# Designing a nanobody against a TerB family protein

The target is a TerB family tellurite resistance protein from Flavobacteriaceae.

Target sequence: MSEYLKYNISFYQNLGKLFYAIAAADKVVKAEELTKLQELIENDLLTSHIVNAESKADAQNAIINTFVWLDNDNEYNAEACYNSFVSFLDENRALFSNEINSVIMKIAGKISSSFSGQNKSELIMLAKLNLELKKQHAD

Starting nanobody, numbered sequentially along the chain: EVKLVESGGGLVQPGGSLRLSCAASGSDFPFSIMGWYRQTPGKQRDLVADISRGGYAYYGDSVKGRFTISRDNTKNTVYLQMNSLKPEDTAVYYCYGWRFGSSTYWGQGTQVTVSS

In silico complex, binder last:
């Protein structure tokens, strides 16, 4: 039994929070944006060696399901989701290697550019994310 | 302390049905997502189904159309109705609950065995 898969679900759920925060910054999330996220996860995240072959379906589901319920439930806004991700990052920095951080920033940037003209809120959030991810290596 | 307790597992013949329940105790408010994973011997743990507080449900491909997930937010309880059970559904079924703010809670598991 893989107990590590059980703990890694929180990691992917928190990626869903982050990607939702970027997608929903100062706007309504459109159906095209969910489709784009699914493509980015499949092409950029799941093809990387940072997700083992046995966990790919669970990783994709955890990210997408979290994104979808945040969008449908509408209980937590983009800022709350971003702050919740940063709290998880601070508590779990060992999970965030340089390679993982690079993939996260790539996907986050592509999500931002997929929405009608990157707005100021998205650009500020991306800049803040980059700084937060760099902190784990300055320690 | 938040605790998840599963019930309803057991032995059933192929084609039969079971209903799993998972009650959360020690929490004053519902989990954001509740659901079920399962693990068969020698295999990785698979997502079976989960459901948001607002009722949005997701199902794994192997159970779609046969299993139905639901929840009662007033009882902080999630249910899994399993119909048309097959031998490949034999597994330990784990309840889980996820709170906004990164806490994930797991139950101890309940055995489901589908055998003629």

All structures and binding effects here come from computation rather than measurement.

## CDR3 and the target's Gln13

Problem: What does Y96W do to the starting nanobody?

Solution: Computed binding goes down. The binder's Tyr96, in CDR3, only grazes the target's Gln13, and with tryptophan there the complex cannot be modelled reliably. The larger ring may be hard to accommodate. The starting design remains the template, the best so far and the base for each new mutation.

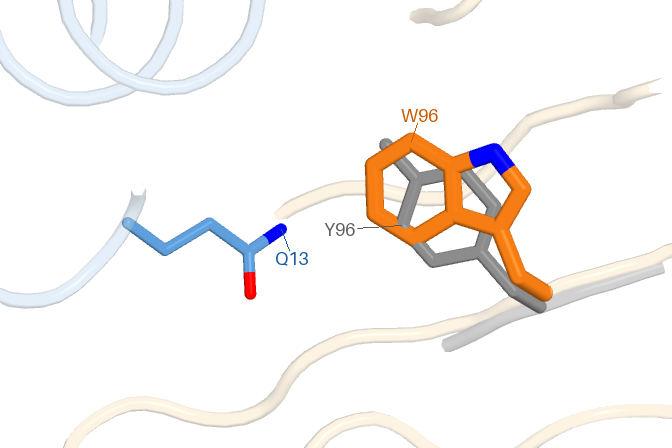
Y96W beside the target's Gln13, with the old side chain gray, the new one orange and target residues blue. These views use one predicted model apiece and draw its polar contacts as dashes; the text follows the consensus of the predictions, so the two can differ.

Problem: How does W98Q, also in CDR3, fare?

Solution: It is expected to enhance affinity and joins the template. The binder's Trp98 hydrogen-bonds to the target's Gln13 and rests against Gln13, Lys17, Thr66 and Trp69. Glutamine keeps only the hydrogen bond, while the binder's Ser32, in CDR1, gains one to the target's Tyr76. A slimmer polar side chain may let neighboring loops settle better.

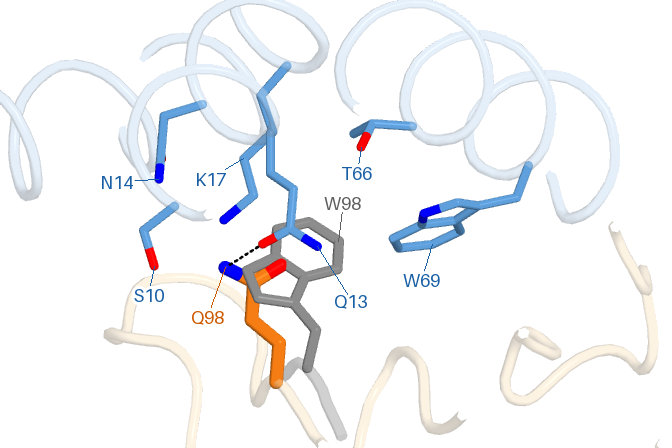
W98Q with the target's Gln13, Lys17, Thr66 and Trp69.

## Position 100 and the neighboring CDR2

Problem: What happens when Y58Q/F100V changes CDR2 and CDR3 together?

Solution: Computed binding drops sharply. In the template, the binder's Tyr58 lies against the target's Asn65, and its Phe100 nestles among the target's Lys17, Tyr76, Ala80, Cys81 and Ser84. The variant loses both rings and has no dependable pose, but the effects of the two mutations cannot be separated.

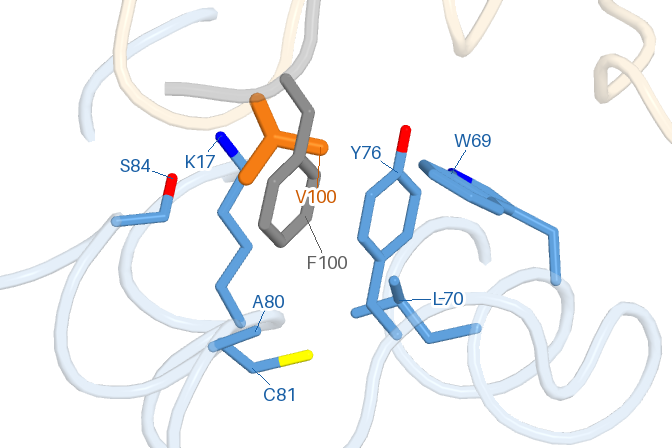
F100V overlaid on the template's pose, with the target's Lys17, Tyr76, Ala80, Cys81 and Ser84.

Problem: What about F100Y alone?

Solution: A large loss of affinity is expected. Tyrosine adds just a hydroxyl to the binder's Phe100, yet no convincing complex emerges. The pocket around the target's Ala80 and Cys81 may lack either room or a hydrogen-bonding partner for that group.

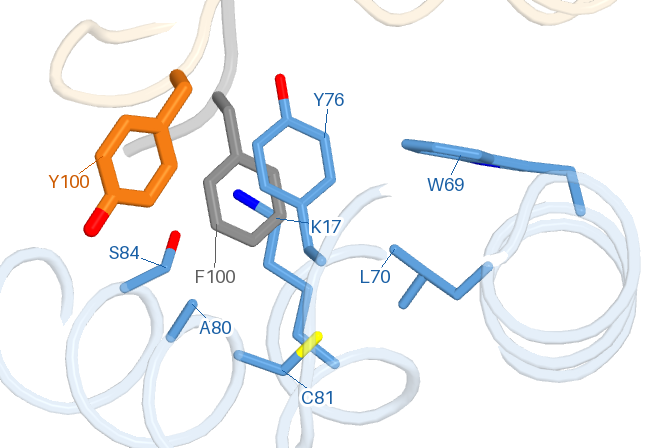
F100Y placed on the template's pose, near the target's Tyr76, Ala80 and Cys81.

Problem: How does F100I compare with the template?

Solution: Computed binding falls steeply, and the binder's placement becomes uncertain. Isoleucine is hydrophobic, but it is shorter than phenylalanine and branches near the backbone. It probably cannot span the pocket from the target's Lys17 to Ser84 as a flat ring does.

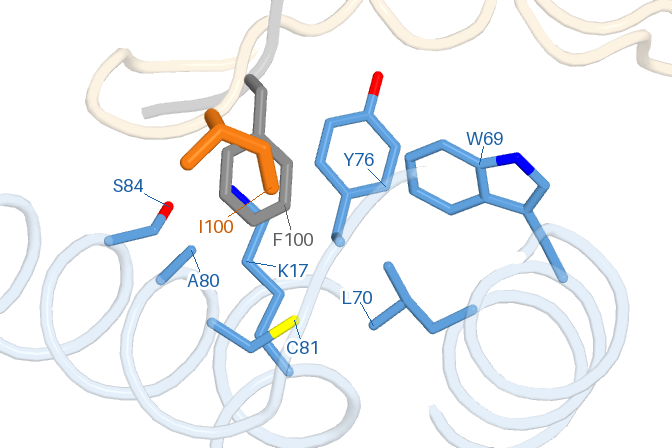
F100I among the target's Lys17, Tyr76, Ala80, Cys81 and Ser84.

Problem: What does the CDR2 pair G54R/Y56T do?

Solution: Computed binding goes up, and both mutations enter the template. The binder's Gly54 hydrogen-bonds through its backbone to the target's Asp73. Arg54 bonds to that residue's backbone and lies against Asp73 and Glu75, an acidic patch that should suit a positive charge.

The binder's Tyr56 leans on the target's Val68, Trp69 and Asn72, whereas Thr56 keeps Trp69 and hydrogen-bonds to Asn72 and Asp73. The pair comes out ahead despite losing a hydrogen bond from the binder's Arg53 to the target's Tyr76, though neither mutation can be credited alone.

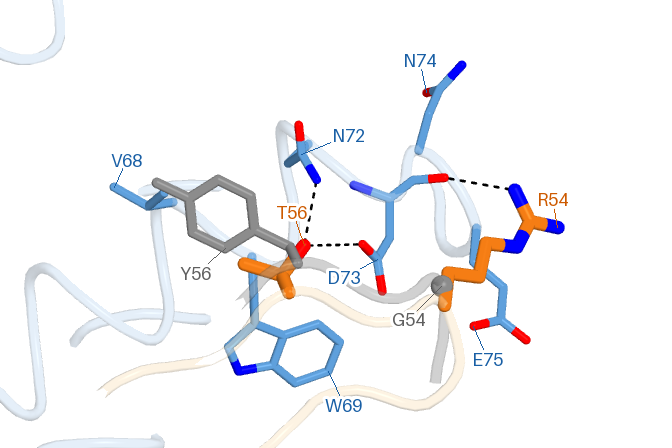
G54R/Y56T with the target's Val68, Trp69, Asn72, Asp73 and Glu75.

Problem: Where does Y58R/F100N take the updated template?

Solution: It is expected to reduce affinity greatly. The binder's Tyr58 now hydrogen-bonds to the target's Asn61 and touches both Asn61 and Asn65, but the variant cannot be placed with confidence. Small, polar asparagine seems a poor fit for the Phe100 pocket, although Arg58 may also contribute.

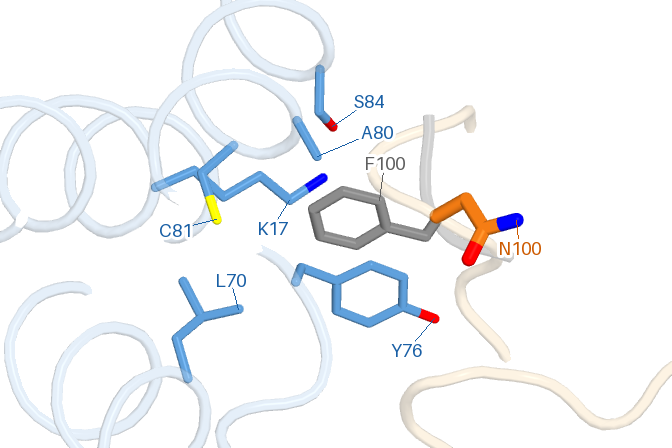
F100N superimposed on the template's pose, with the target's Lys17, Tyr76, Ala80, Cys81 and Ser84.

Problem: What is the effect of R53N/T56L in CDR2?

Solution: Computed binding goes far down, with no trustworthy pose. In the template, the binder's Arg53 forms a salt bridge with the target's Glu75, and Thr56 hydrogen-bonds to the target's Asn72 and Asp73. Asparagine lacks the charge and leucine lacks the hydroxyl, so either could be responsible.

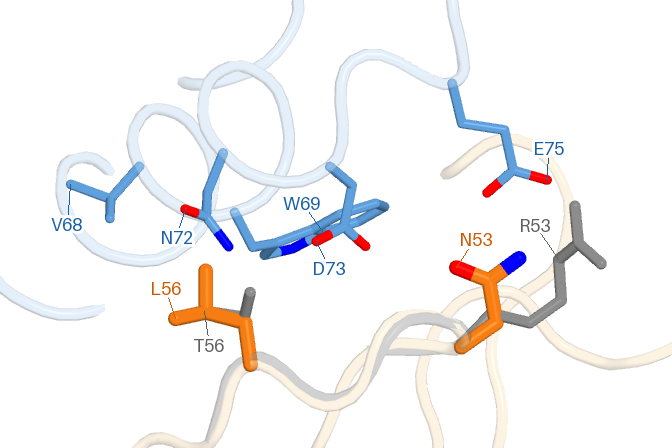
R53N/T56L laid over the template's pose, near the target's Trp69, Asn72, Asp73 and Glu75.

Problem: How does F100I behave now that the template carries G54R/Y56T?

Solution: Again, expected affinity is much lower. The binder's Phe100 has the same neighbors as before, and isoleucine again leaves the complex poorly defined. The new CDR2 contacts apparently cannot make up for the missing ring.

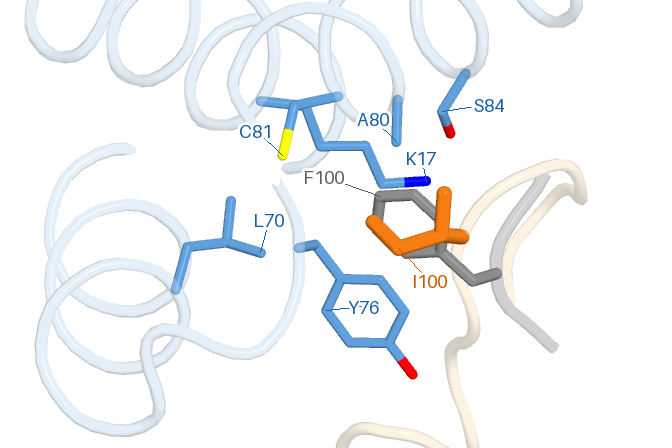
F100I with the target's Lys17, Leu70, Tyr76, Ala80, Cys81 and Ser84.

Problem: What follows from S52K in CDR2?

Solution: A steep decline in computed binding. The binder's Ser52 tucks against the target's Trp69 and hydrogen-bonds to Asp73. Lysine could in principle pair with that aspartate, but no reliable pose is found, suggesting that the space is too tight for a long side chain.

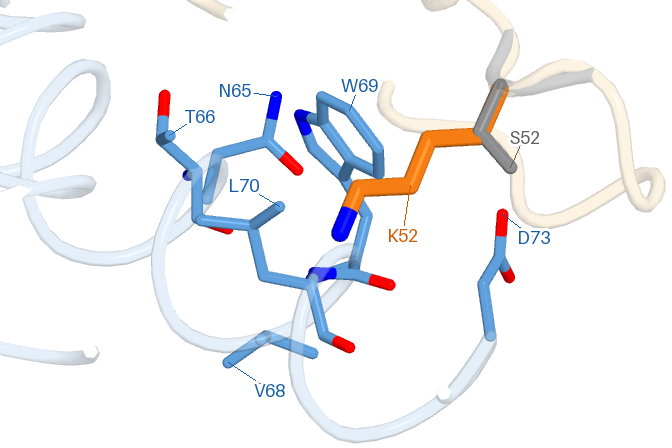
S52K set onto the template's pose, beside the target's Trp69 and Asp73.

Problem: And F100L, back in CDR3?

Solution: This mutation is expected to reduce affinity substantially and gives no well-defined complex. Leucine branches farther from the backbone than isoleucine, but it too lacks a flat face to offer the target's Tyr76 and its neighbors. Taken with the tyrosine round, this suggests that the pocket selects for shape as well as hydrophobicity.

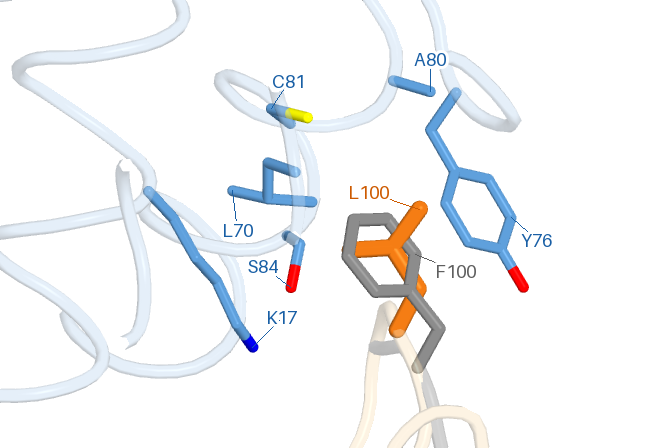
F100L near the target's Lys17, Tyr76, Ala80, Cys81 and Ser84.

## CDR2 along the target's Asn61 to Glu75

Problem: What does R54P/Y58L do in CDR2?

Solution: Computed binding goes down by a wide margin. The binder's Pro54 still touches the target's Asp73 and Glu75, but loses arginine's charge and the hydrogen bond to Asp73, and may constrain the loop. Leu58 gives up tyrosine's contacts with the target's Asn61 and sits against Asn65 and Val68. This round cannot show which change costs more.

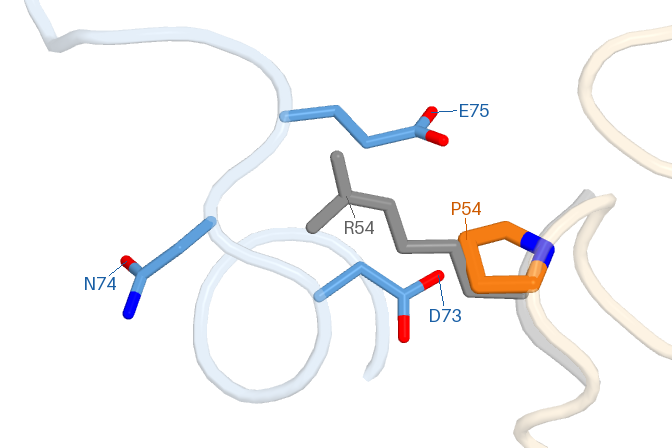
R54P next to the target's Asp73, Asn74 and Glu75.

Problem: How does R54A/Y96N, spanning CDR2 and CDR3, turn out?

Solution: Expected affinity falls a long way, and the pose is uncertain. Alanine removes the long, charged side chain that the binder's Arg54 lays against the target's Asp73 and Glu75. Asparagine replaces a ring that only brushes the target's Gln13, but since Y96W alone lowers computed binding, position 96 cannot be assumed harmless.

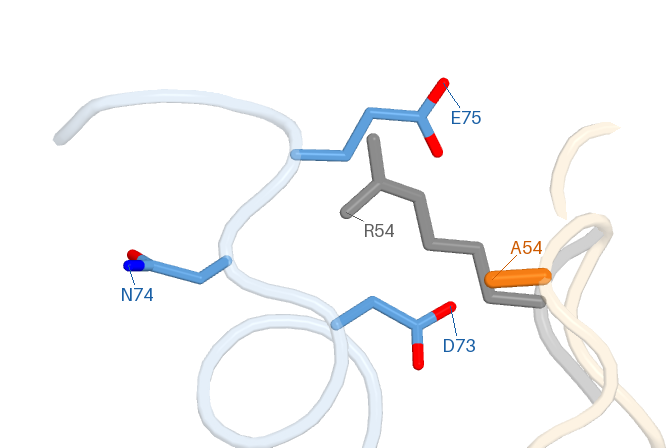
R54A with the target's Asp73, Asn74 and Glu75.

Problem: What comes of R53L/T56N?

Solution: Computed binding is far lower, with no credible placement on the target. The binder's Leu53 cannot form the salt bridge to the target's Glu75, and Asn56, though polar, may not reproduce threonine's bonds to Asn72 and Asp73. Both rounds that replace Arg53 also replace Thr56, so their separate importance stays unresolved.

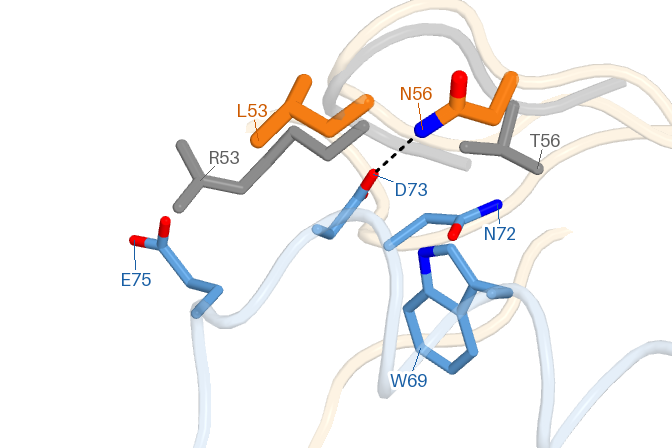
R53L/T56N alongside the target's Trp69, Asn72, Asp73 and Glu75.

Problem: What does Y58F do by itself?

Solution: It is expected to enhance affinity and becomes part of the template. Without its hydroxyl, the binder's ring leaves the target's Asn61, keeps Asn65 and picks up Val68 and Trp69, a more hydrophobic surface that plausibly suits phenylalanine.

Elsewhere, the binder's framework Gln44 gains a hydrogen bond to the target's Ser55, and its Tyr96 gains one to Gln13, while its Thr56 loses the bond to Asn72. Some of the benefit may therefore come from a shift across the interface.

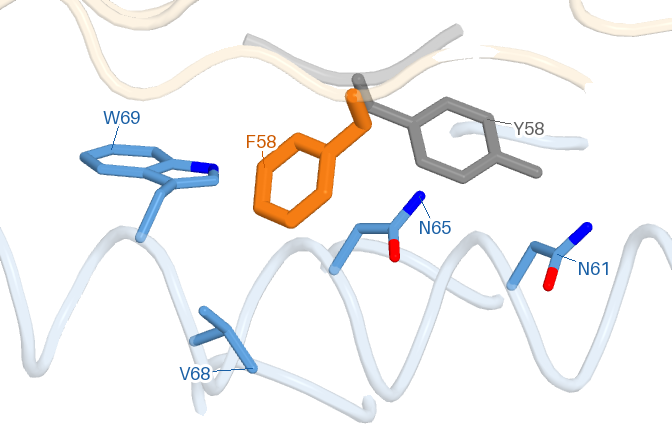
Y58F with the target's Asn61, Asn65, Val68 and Trp69.

Problem: What happens with F58W at the same position?

Solution: Computed binding goes down. The binder's Trp58 contacts the target's Asn61 and Asn65 but loses Val68 and Trp69, perhaps because the larger ring fits that patch less well. The binder's Gln44 also loses its bond to the target's Ser55.

Some changes look favorable. The binder's Asp50 gains a hydrogen bond to the target's Asn65, its Tyr96 reaches Ile9, and its Asp46 no longer sits near the target's like-charged Asp58. These apparently fall short of compensating, and Phe58 stays.

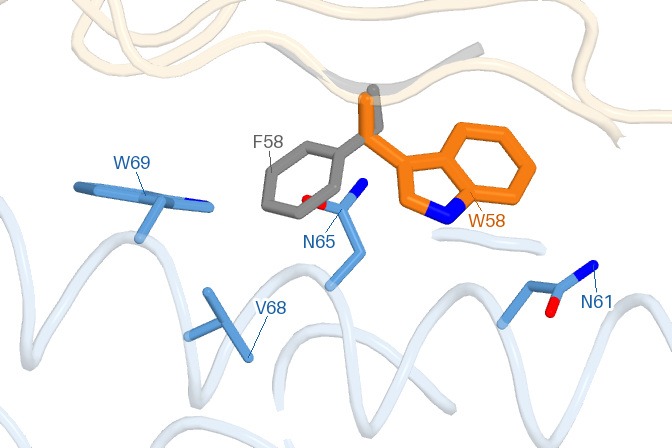
F58W near the target's Asn61, Asn65, Val68 and Trp69.

## The whole interface

The best design carries G54R/Y56T/Y58F/W98Q. Its interface is modelled with confidence, and its computed binding is far above that of the starting nanobody.

Final sequence: EVKLVESGGGLVQPGGSLRLSCAASGSDFPFSIMGWYRQTPGKQRDLVADISRRGTAFYGDSVKGRFTISRDNTKNTVYLQMNSLKPEDTAVYYCYGQRFGSSTYWGQGTQVTVSS

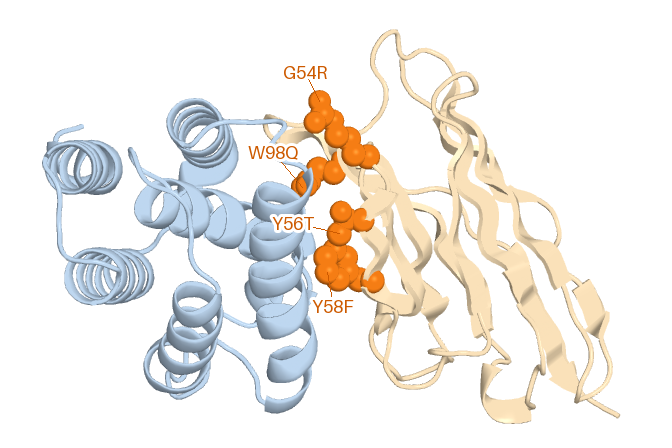
The final complex, with the target pale blue, the binder pale orange and side chains that differ from the start as orange spheres.

In CDR3, the predictions favor phenylalanine at binder position 100, among the target's Lys17, Tyr76, Ala80, Cys81 and Ser84. They also favor glutamine over tryptophan at 98, and tyrosine over tryptophan at 96, with both preferred residues hydrogen-bonding to the target's Gln13.

Around the target's Trp69, which CDR1's Ser32 and Ile33 also touch, they favor a small serine at binder position 52 and phenylalanine at 58. Toward the target's acidic Asp73 and Glu75, they favor arginines at 53 and 54 with a threonine hydroxyl at 56, although those positions are only tested in pairs.

The predictions argue against tyrosine, isoleucine or leucine at 100, lysine at 52 and tryptophan at 58, 96 or 98. Paired changes that strip CDR2 of an arginine are also best avoided, since each is expected to reduce affinity sharply.